A tryptophan, set in a strand beside an arginine, is the most distinctive residue of this site on a WGR domain-containing protein from an unclassified Bradyrhizobium. The binder is an antibody Fv with a heavy chain (HC) and a light chain (LC), each numbered sequentially. All structures and affinity changes here come from computer prediction, not experiment.

Target: MALQFHRAVEHLEVWSASSNGFSFVITYESPNGPGFHGRPGYMASWRPLRVSKGATKIGGSPFDTFAQAEEACNAMLMHLQTHR

Starting design: VH: DVQLQESGPSLVKPSQTLSLTCSVTGDSSYDSLWSWIRKFPGNRLEYMGYVILEWYTKYNPSLKSRISITRDTSKNQYYLDLNSVTTEDTATYYCANLSEDYWGQGTLVTVSA VL: DIVLTQSPATLSVTPGNSVSLSCRASQSVSNLSHWYQQKSHESPRLLIKAVSTLLSGIPSRFSGSGSGTDFTLSINSVETEDFGMYFCQQSRGNLITFGGGTKLEIK

The two are predicted to dock like this:
């Protein structure tokens, strides 16, 4: 039931997970990173798997910790499964 | 074993769009980081960007308005589109799976009138 | 944006001698620096990941060290097959950057 996030490249701060037809990405945005536009932290977004449609940012991003971003993704997954 | 192979035109005129295909053979992870990298004539490498899954992309800021990377998992291919090219885009273009350190052989693309 | 500066740009060496290649980051990348080799007419290949971890099949004459902003690739007793380009790469954050490269050539 809970998402299992894993890093796409060792040491790169980009994580992905998928469950029940939905996919999620968490990235860390830092003040010194490319394209930084505000607060540092963990950005979360999701999209249905295999659907030609834009990704949706998860409210509350950026999160202070990876665990908070994870919790937000799992809450969104639960919401999506009950409100299909 | 996983193999990557670039394909596309070797000559493109200025102001046109450079379109390349990376064909992937073998068994690789669905959520790998699928990249495009280029090497300029002076031997400098530039990381251009990546796609993961089928939708999350991140591009080098110097290219952000000109670059698109897309993936078609049904064909086991991913693509580079670079718009509005100039002679400064002349380079050897590599596709690479950086999660597993697989690289294509590279393809030289010359931008010339 | 994190800039990686490699020095020297070209390093000429007689086979059998040892060399060190330098990579400096404009800001800390912790231990998230990696080294690639590219020989003539070949694709790049990863030699060392995470500063000092040698990949399987890479000769033990290669080693890496450093942390933070300063990283070094060392080659003990250079062999003729070692000539070519060497790139450092950083992967901190969500985008990848390469250094400008060091050409290792025969003296």
């Amino acid at each position: 039931m809970a998402l299992q996030f894993h890093r796409a490249v060792e040491h790169l701060e980009v994580w992905s997970a998928s469950s029940n037809g939905f996919s999620f990405v968490i990235t860390y945005e830092s003040p010194n990173g490319p394209g930084f536009h505000g607060r540092p932290g963990y950005m979360a977004s999701w999209r249905p798997l295999r659907v030609s449609k834009g990704a949706t940012k998860i409210g509350g991003s950026p999160f202070d910790t990876f665990a908070q971003a994870e919790e937000a993704c799992n809450a969104m997954l639960m919401h999506l499964q009950t409100h299909r | 074993d996983v193999q990557l192979q670039e394909s596309g035109p070797s000559l493109v005129k200025p102001s046109q769009t450079l379109s390349l295909t990376c064909s992937v053979t073998g068994d690789s992870s669905y959520d790998s980081l699928w990249s495009w990298i280029r090497k300029f004539p002076g031997n400098r490498l530039e990381y251009m960007g990546y796609v993961i899954l089928e939708w999350y992309t991140k591009y080098n800021p110097s290219l952000k308005s000109r670059i698109s990377i897309t993936r078609d998992t049904s064909k086991n291919q991913y693509y580079l589109d670079l718009n509005s090219v100039t002679t400064e885009d002349t380079a050897t273009y590599y596709c690479a799976n950086l999660s597993e350190d697989y690289w294509g052989q590279g393809t030289l693309v010359t931008v010339s009138a | 944006d994190i800039v990686l500066t490699q020095s020297p740009a070209t390093l000429s060496v007689t086979p059998g001698n040892s060399v060190s290649l330098s990579c400096r980051a404009s800001q800390s990348v912790s231990n998230l620096s990696h080294w690639y080799q590219q020989k003539s007419h070949e694709s790049p290949r990863l030699l060392i990941k995470a500063v000092s971890t040698l990949l399987s099949g890479i000769p033990s004459r290669f080693s890496g060290s450093g942390s933070g902003t300063d990283f070094t690739l060392s080659i003990n007793s250079v062999e003729t097959e070692d000539f070519g380009m060497y790139f450092c790469q950083q992967s901190r954050g969500n985008l990848i950057t390469f250094g400008g490269g060091t050409k290792l050539e025969i003296k």

The starting design is the first lead, and each candidate is built on and compared with the current lead.

## Candidate 1

Problem: What does HC L98E do to CDR-H3?

Solution: It is expected to reduce affinity. HC Leu98 only grazes target Val9, and the glutamate variant cannot be placed reliably. A charge may be unwelcome beside valine in this arrangement.

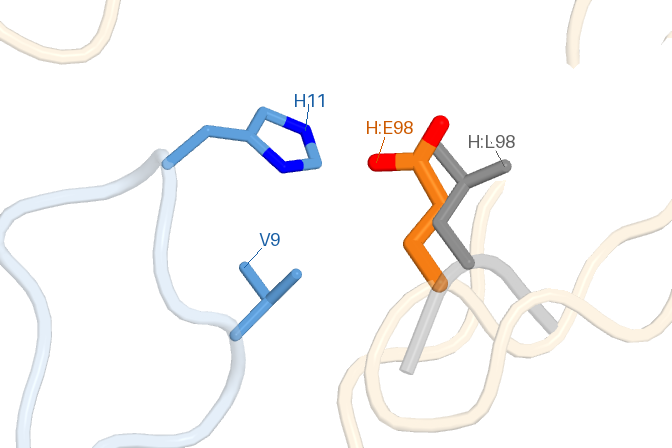
HC L98E with target Val9 and His11, showing the old side chain in gray, the new in orange and the target in blue. In every panel, a dashed line is a polar contact in that particular model; the discussion ignores those that don't recur across predictions.

## Candidate 2

Problem: How does HC K58N affect CDR-H2?

Solution: Predicted affinity is about unchanged. HC Lys58 forms a salt bridge with target Glu29, which neutral asparagine cannot do. The variant's pose is uncertain, so this is weak evidence that the bridge is dispensable.

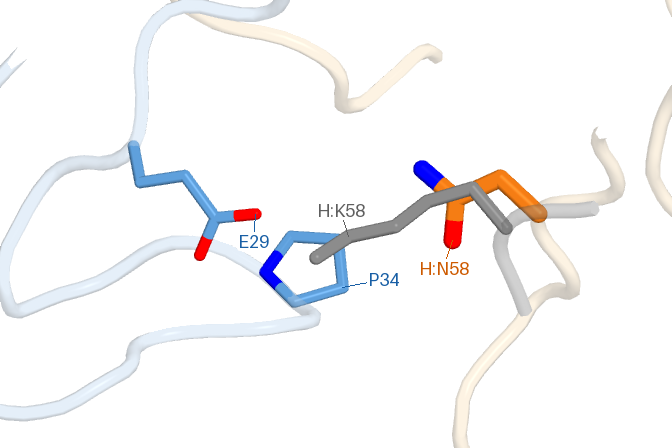
HC K58N with target Glu29 and Pro34.

## Candidate 3

Problem: What follows from HC I52Y/Y56F/S99D?

Solution: The set is expected to enhance affinity and becomes the current lead. HC Ile52 packs against target Ala8 and Val25; tyrosine also reaches Val14 and Ser16, hydrogen-bonding to the latter. HC Phe56 keeps tyrosine's packing on target Val25 and Thr27. HC Asp99 trades serine's hydrogen bond to the target Ala8 backbone for contact with Val9.

Some contacts elsewhere lapse, including HC Leu53 packing on target Ser16. This candidate alone cannot apportion the credit.

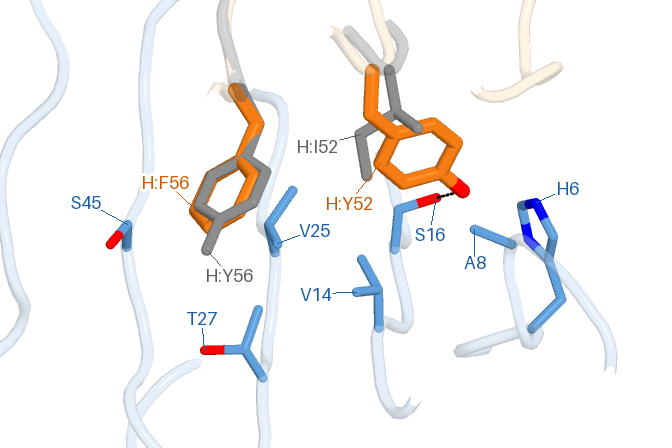
HC I52Y/Y56F with target Ala8, Val14, Ser16, Val25 and Thr27.

## Candidate 4

Problem: How does HC L33T/K58R with LC Q27H fare?

Solution: Reduced affinity is expected. In the lead, HC Leu33 lies against target Val9, HC Lys58 pairs with Glu29, and LC Gln27 touches Asn32. Threonine offers less hydrophobic surface than leucine, but without a dependable pose no single mutation can be blamed.

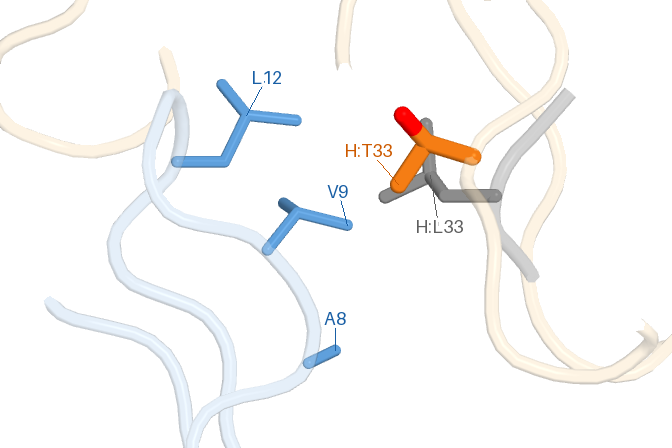
HC L33T with target Ala8, Val9 and Leu12.

## Candidate 5

Problem: What happens with LC N94M in CDR-L3?

Solution: This mutation is expected to reduce affinity. LC Asn94 brushes target Leu12, Tyr28 and Glu29, and the methionine variant has no trustworthy placement. A short polar side chain may suit this partly polar edge better.

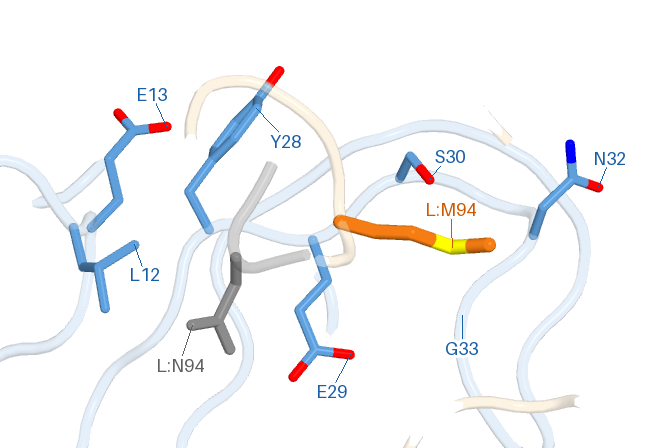
LC N94M with target Leu12, Tyr28 and Glu29.

## Candidate 6

Problem: What is the effect of LC Q89R?

Solution: Little change in affinity is expected. Neither side chain touches the target consistently. LC Leu32 takes over from LC Ser91 in packing against target His11, apparently an even trade.

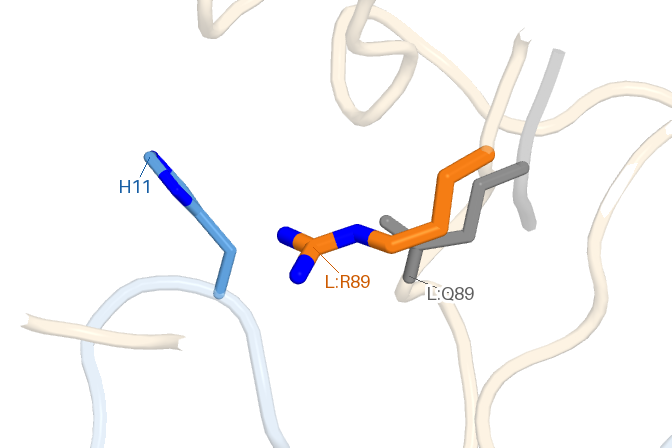
LC Q89R with target His11.

## Candidate 7

Problem: What does shortening an acidic side chain through HC E54D do?

Solution: It is expected to enhance affinity, and the current lead now carries it. HC Glu54 has no lasting target contact, whereas aspartate forms a salt bridge with target Arg47. The charge is the same, so the shorter side chain probably positions it better.

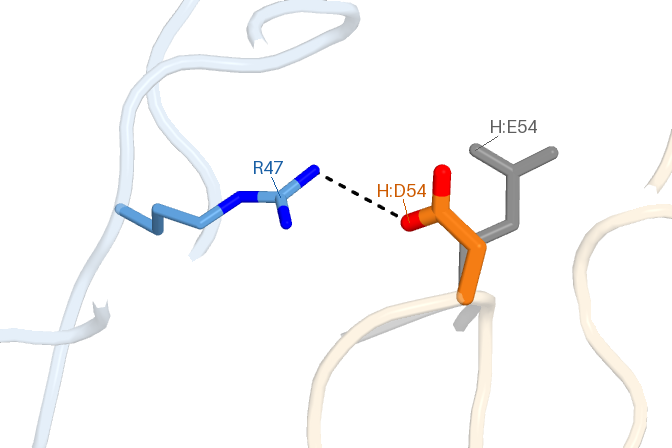
HC E54D with target Arg47.

## Candidate 8

Problem: What if HC D99S restores the starting residue?

Solution: Affinity is expected to hold steady, and the lead keeps HC Asp99. Both residues rest against target Val9. This suggests that Candidate 3 owed its gain mainly to its other mutations.

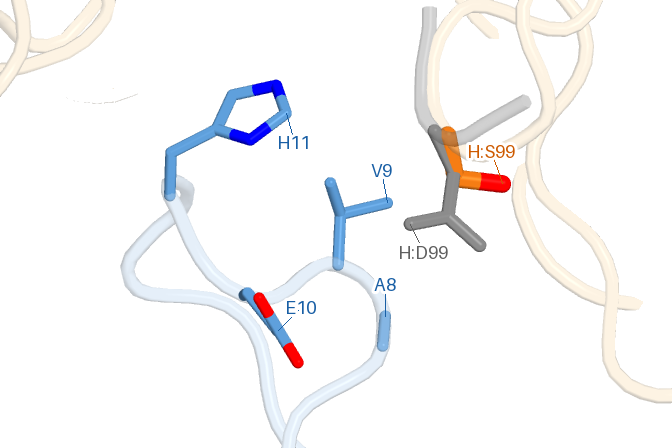
HC D99S with target Ala8, Val9, Glu10 and His11.

## Candidate 9

Problem: Where does HC Y30R/Y50M/D54N lead?

Solution: It is expected to reduce affinity sharply. HC Arg30 loses tyrosine's light touch on target Leu49, while HC Met50, like tyrosine, just reaches Val14. Neutral HC Asn54 gives up the bridge to target Arg47. HC Asp31 also loses its hydrogen bond to target His6, and HC Tyr52 its packing on Val25. The lost bridge plausibly contributes, but its share is unknown.

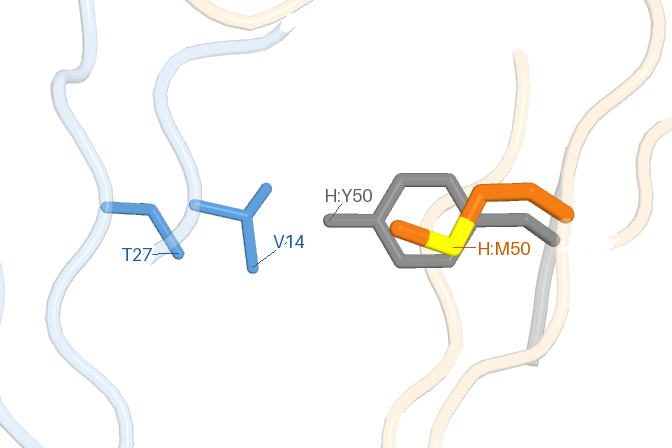
HC Y50M with target Val14 and Thr27.

## Candidate 10

Problem: How does the isomer swap HC L53I turn out?

Solution: A large reduction in affinity is expected. Both residues skim target Ser23 and Val25, and isoleucine also skims Ser16, so the contacts do not explain the loss. Branching nearer the backbone might disturb CDR-H2.

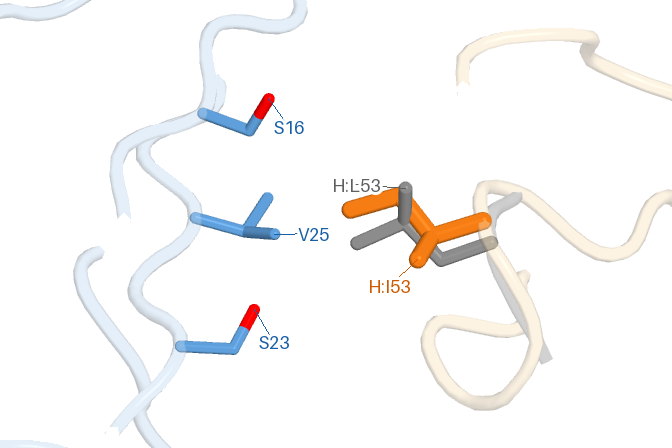
HC L53I with target Ser16, Ser23 and Val25.

## Candidate 11

Problem: What comes of HC Y50G/F56R with LC S91L?

Solution: Together they are expected to reduce affinity greatly. The lead sets HC Tyr50 near target Val14 and HC Phe56 on Val25 and Thr27, while LC Ser91 hydrogen-bonds to the target His11 backbone. Both rings and the serine hydroxyl are removed, and no reliable pose emerges to separate the effects.

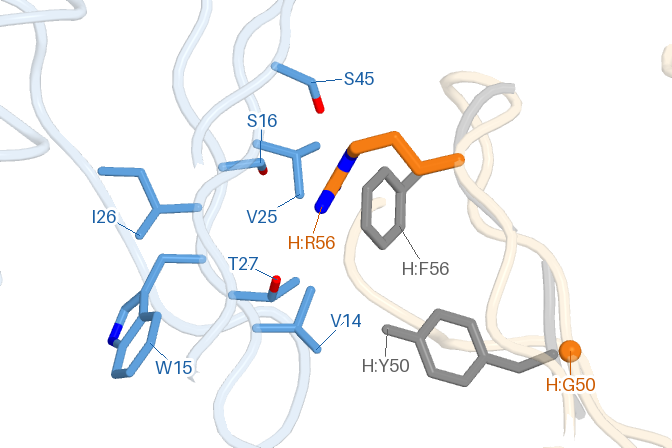
HC F56R/Y50G, overlaid on the lead's pose, with target Val14, Val25 and Thr27.

## Candidate 12

Problem: Does LC R92K make a difference?

Solution: No appreciable change in affinity is expected. Both side chains are positive, and neither engages the target steadily. LC Asp1 loses contact with target Pro34 at no evident cost.

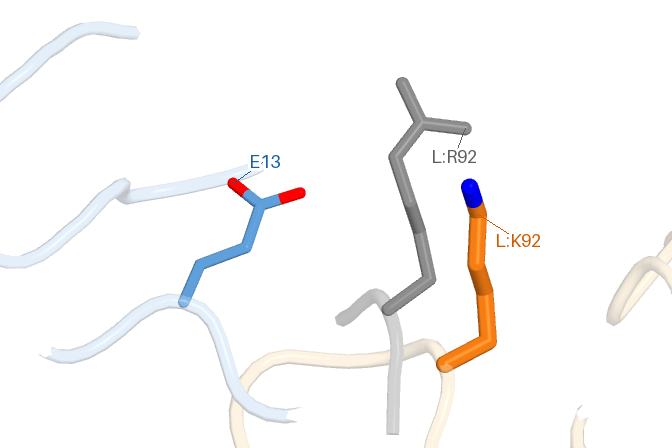
LC R92K with target Glu13.

## Candidate 13

Problem: What does HC Y50Q do on its own?

Solution: It is expected to reduce affinity severely. HC Tyr50 makes only glancing contact with target Val14, yet the glutamine variant's pose is unresolved. The ring may support neighboring binder residues, which would also fit the losses in candidates carrying methionine or glycine here.

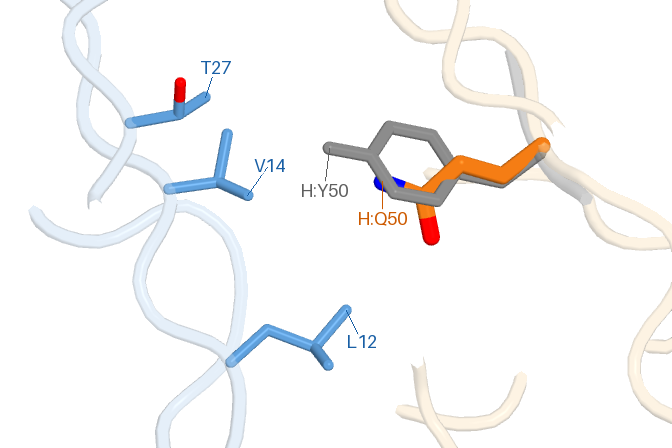
HC Y50Q, overlaid on the lead's pose, with target Leu12, Val14 and Thr27.

## Candidate 14

Problem: How does HC L98E behave in the current lead?

Solution: Here it is expected to enhance affinity, and it is carried forward. HC Leu98 now grazes target His11, and glutamate both packs against that histidine and hydrogen-bonds to it. HC Tyr50 gains contact with target Leu12, and LC Leu32 and Gly93 with Glu13, although LC Asn94 loses a hydrogen bond to the Ser30 backbone.

The same mutation was unfavorable in Candidate 1, where the leucine lay near target Val9. The intervening mutations may have brought a polar partner within reach.

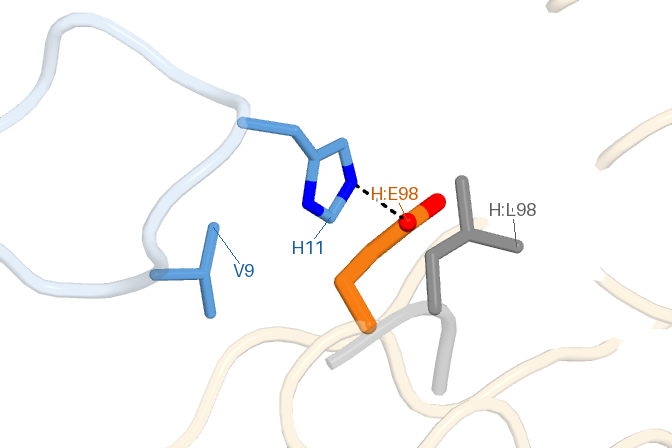
HC L98E with target Val9 and His11.

## Candidate 15

Problem: What happens when HC Y52F removes a hydroxyl?

Solution: The expected result is reduced affinity. Phenylalanine keeps the packing on target Ala8, Val14, Ser16 and Val25 but loses tyrosine's hydrogen bonds to His6 and Ser16. HC Asp31 also releases target His6, and HC Leu33 releases Val9. The hydroxyl seems to secure the surrounding contacts as well as its own.

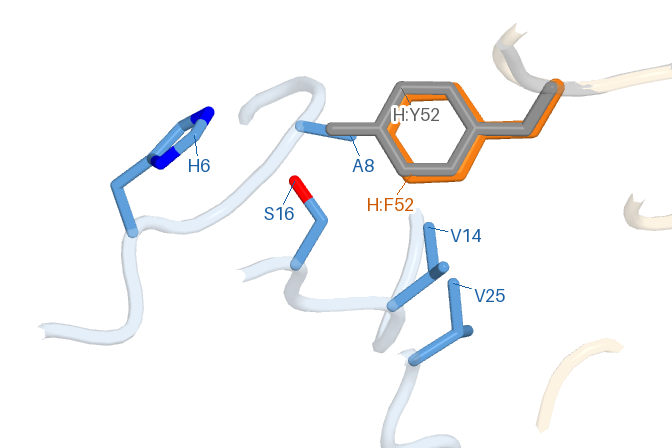
HC Y52F with target His6, Ala8, Val14, Ser16 and Val25.

## Candidate 16

Problem: How is the design affected by HC F56I?

Solution: Affinity is expected to fall steeply. HC Phe56 covers target Val25 and Thr27, as tyrosine did before it, while the isoleucine variant cannot be positioned with confidence. This strand surface probably needs a flat ring as well as hydrophobicity.

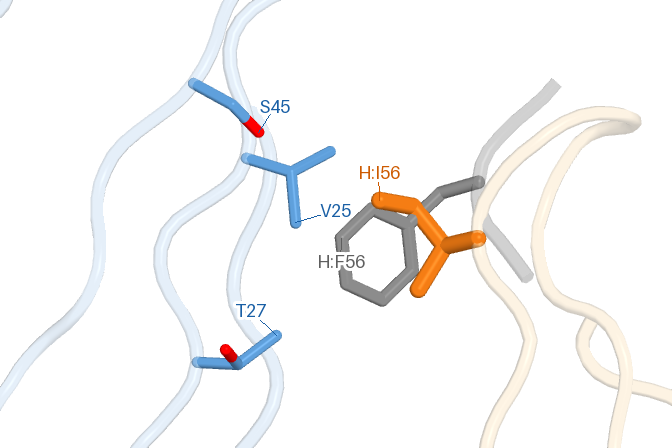
HC F56I with target Val25, Thr27 and Ser45.

## Candidate 17

Problem: What does adding a side chain through LC G93N do?

Solution: Predicted affinity stays about level, so the lead keeps glycine. The binder's backbone hydrogen bond to target Glu13 survives. Asparagine packs against target Tyr28, Glu29 and Ser30 but loses the main-chain hydrogen bond to Ser30, and these changes may cancel.

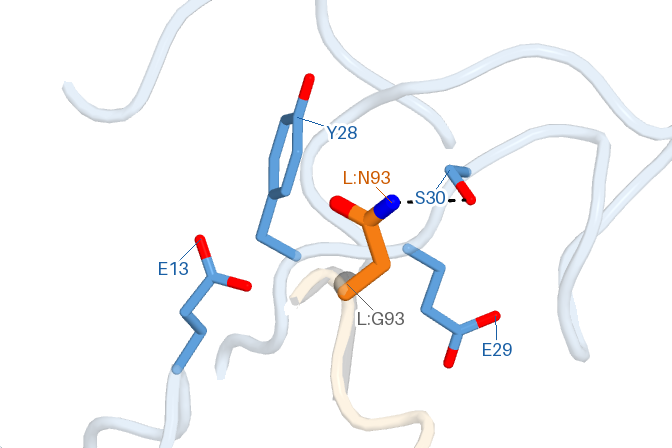
LC G93N with target Glu13, Tyr28, Glu29 and Ser30.

## Candidate 18

Problem: What is the outcome of HC L33M/Y52I/E98H?

Solution: This combination is expected to reduce affinity substantially. It replaces the leucine against target Val9 and Leu12, the tyrosine bonded to His6 and Ser16, and the glutamate bonded to His11. Any of these could matter, and the variant's pose is too doubtful to say which.

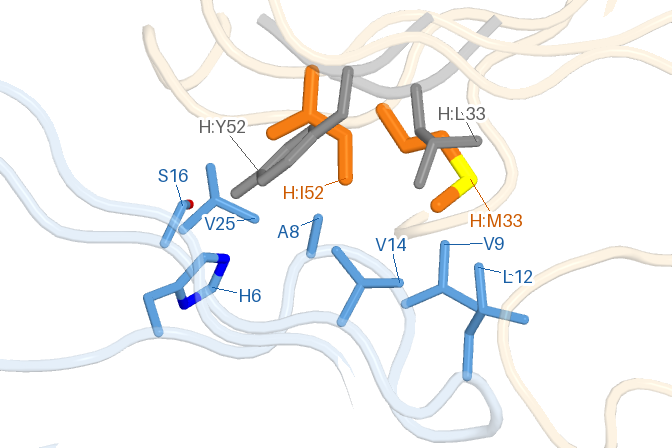
HC Y52I/L33M with target His6, Val9, Leu12 and Ser16.

## What the target wants

The best design is Candidate 14, carrying HC I52Y/E54D/Y56F/L98E/S99D and an unchanged LC. It is expected to enhance affinity greatly over the start, and its interface is confidently predicted.

Final design: VH: DVQLQESGPSLVKPSQTLSLTCSVTGDSSYDSLWSWIRKFPGNRLEYMGYVYLDWFTKYNPSLKSRISITRDTSKNQYYLDLNSVTTEDTATYYCANEDEDYWGQGTLVTVSA VL: DIVLTQSPATLSVTPGNSVSLSCRASQSVSNLSHWYQQKSHESPRLLIKAVSTLLSGIPSRFSGSGSGTDFTLSINSVETEDFGMYFCQQSRGNLITFGGGTKLEIK

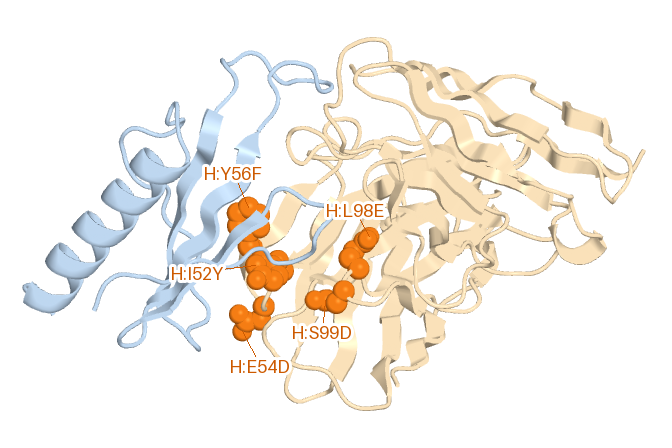
The final complex, with the target in pale blue, the binder in pale orange and side chains that differ from the start as orange spheres.

The predictions favor aromatic CDR-H2 side chains against the target's strands: HC Tyr52, whose hydroxyl reaches target His6 and Ser16, and HC Phe56 over Val25 and Thr27. HC Trp55, never mutated, spreads across target Ser23 to Val25 and Ser45 to Arg47, including Trp46. HC Tyr50 and Leu33 cover target Leu12.

They also favor acidic side chains of suitable length: HC Asp54 for target Arg47 and, in the improved background, HC Glu98 for target His11. CDR-L3 adds hydrogen bonds, largely involving backbone, and is best left with small LC Ser91 and polar Asn94.

HC positions 99 and perhaps 58, and LC positions 89, 92 and 93, tolerate the substitutions tried. The predictions argue against removing the rings at HC 50 and 56, dropping the hydroxyl at HC 52, or exchanging HC Leu53 for isoleucine.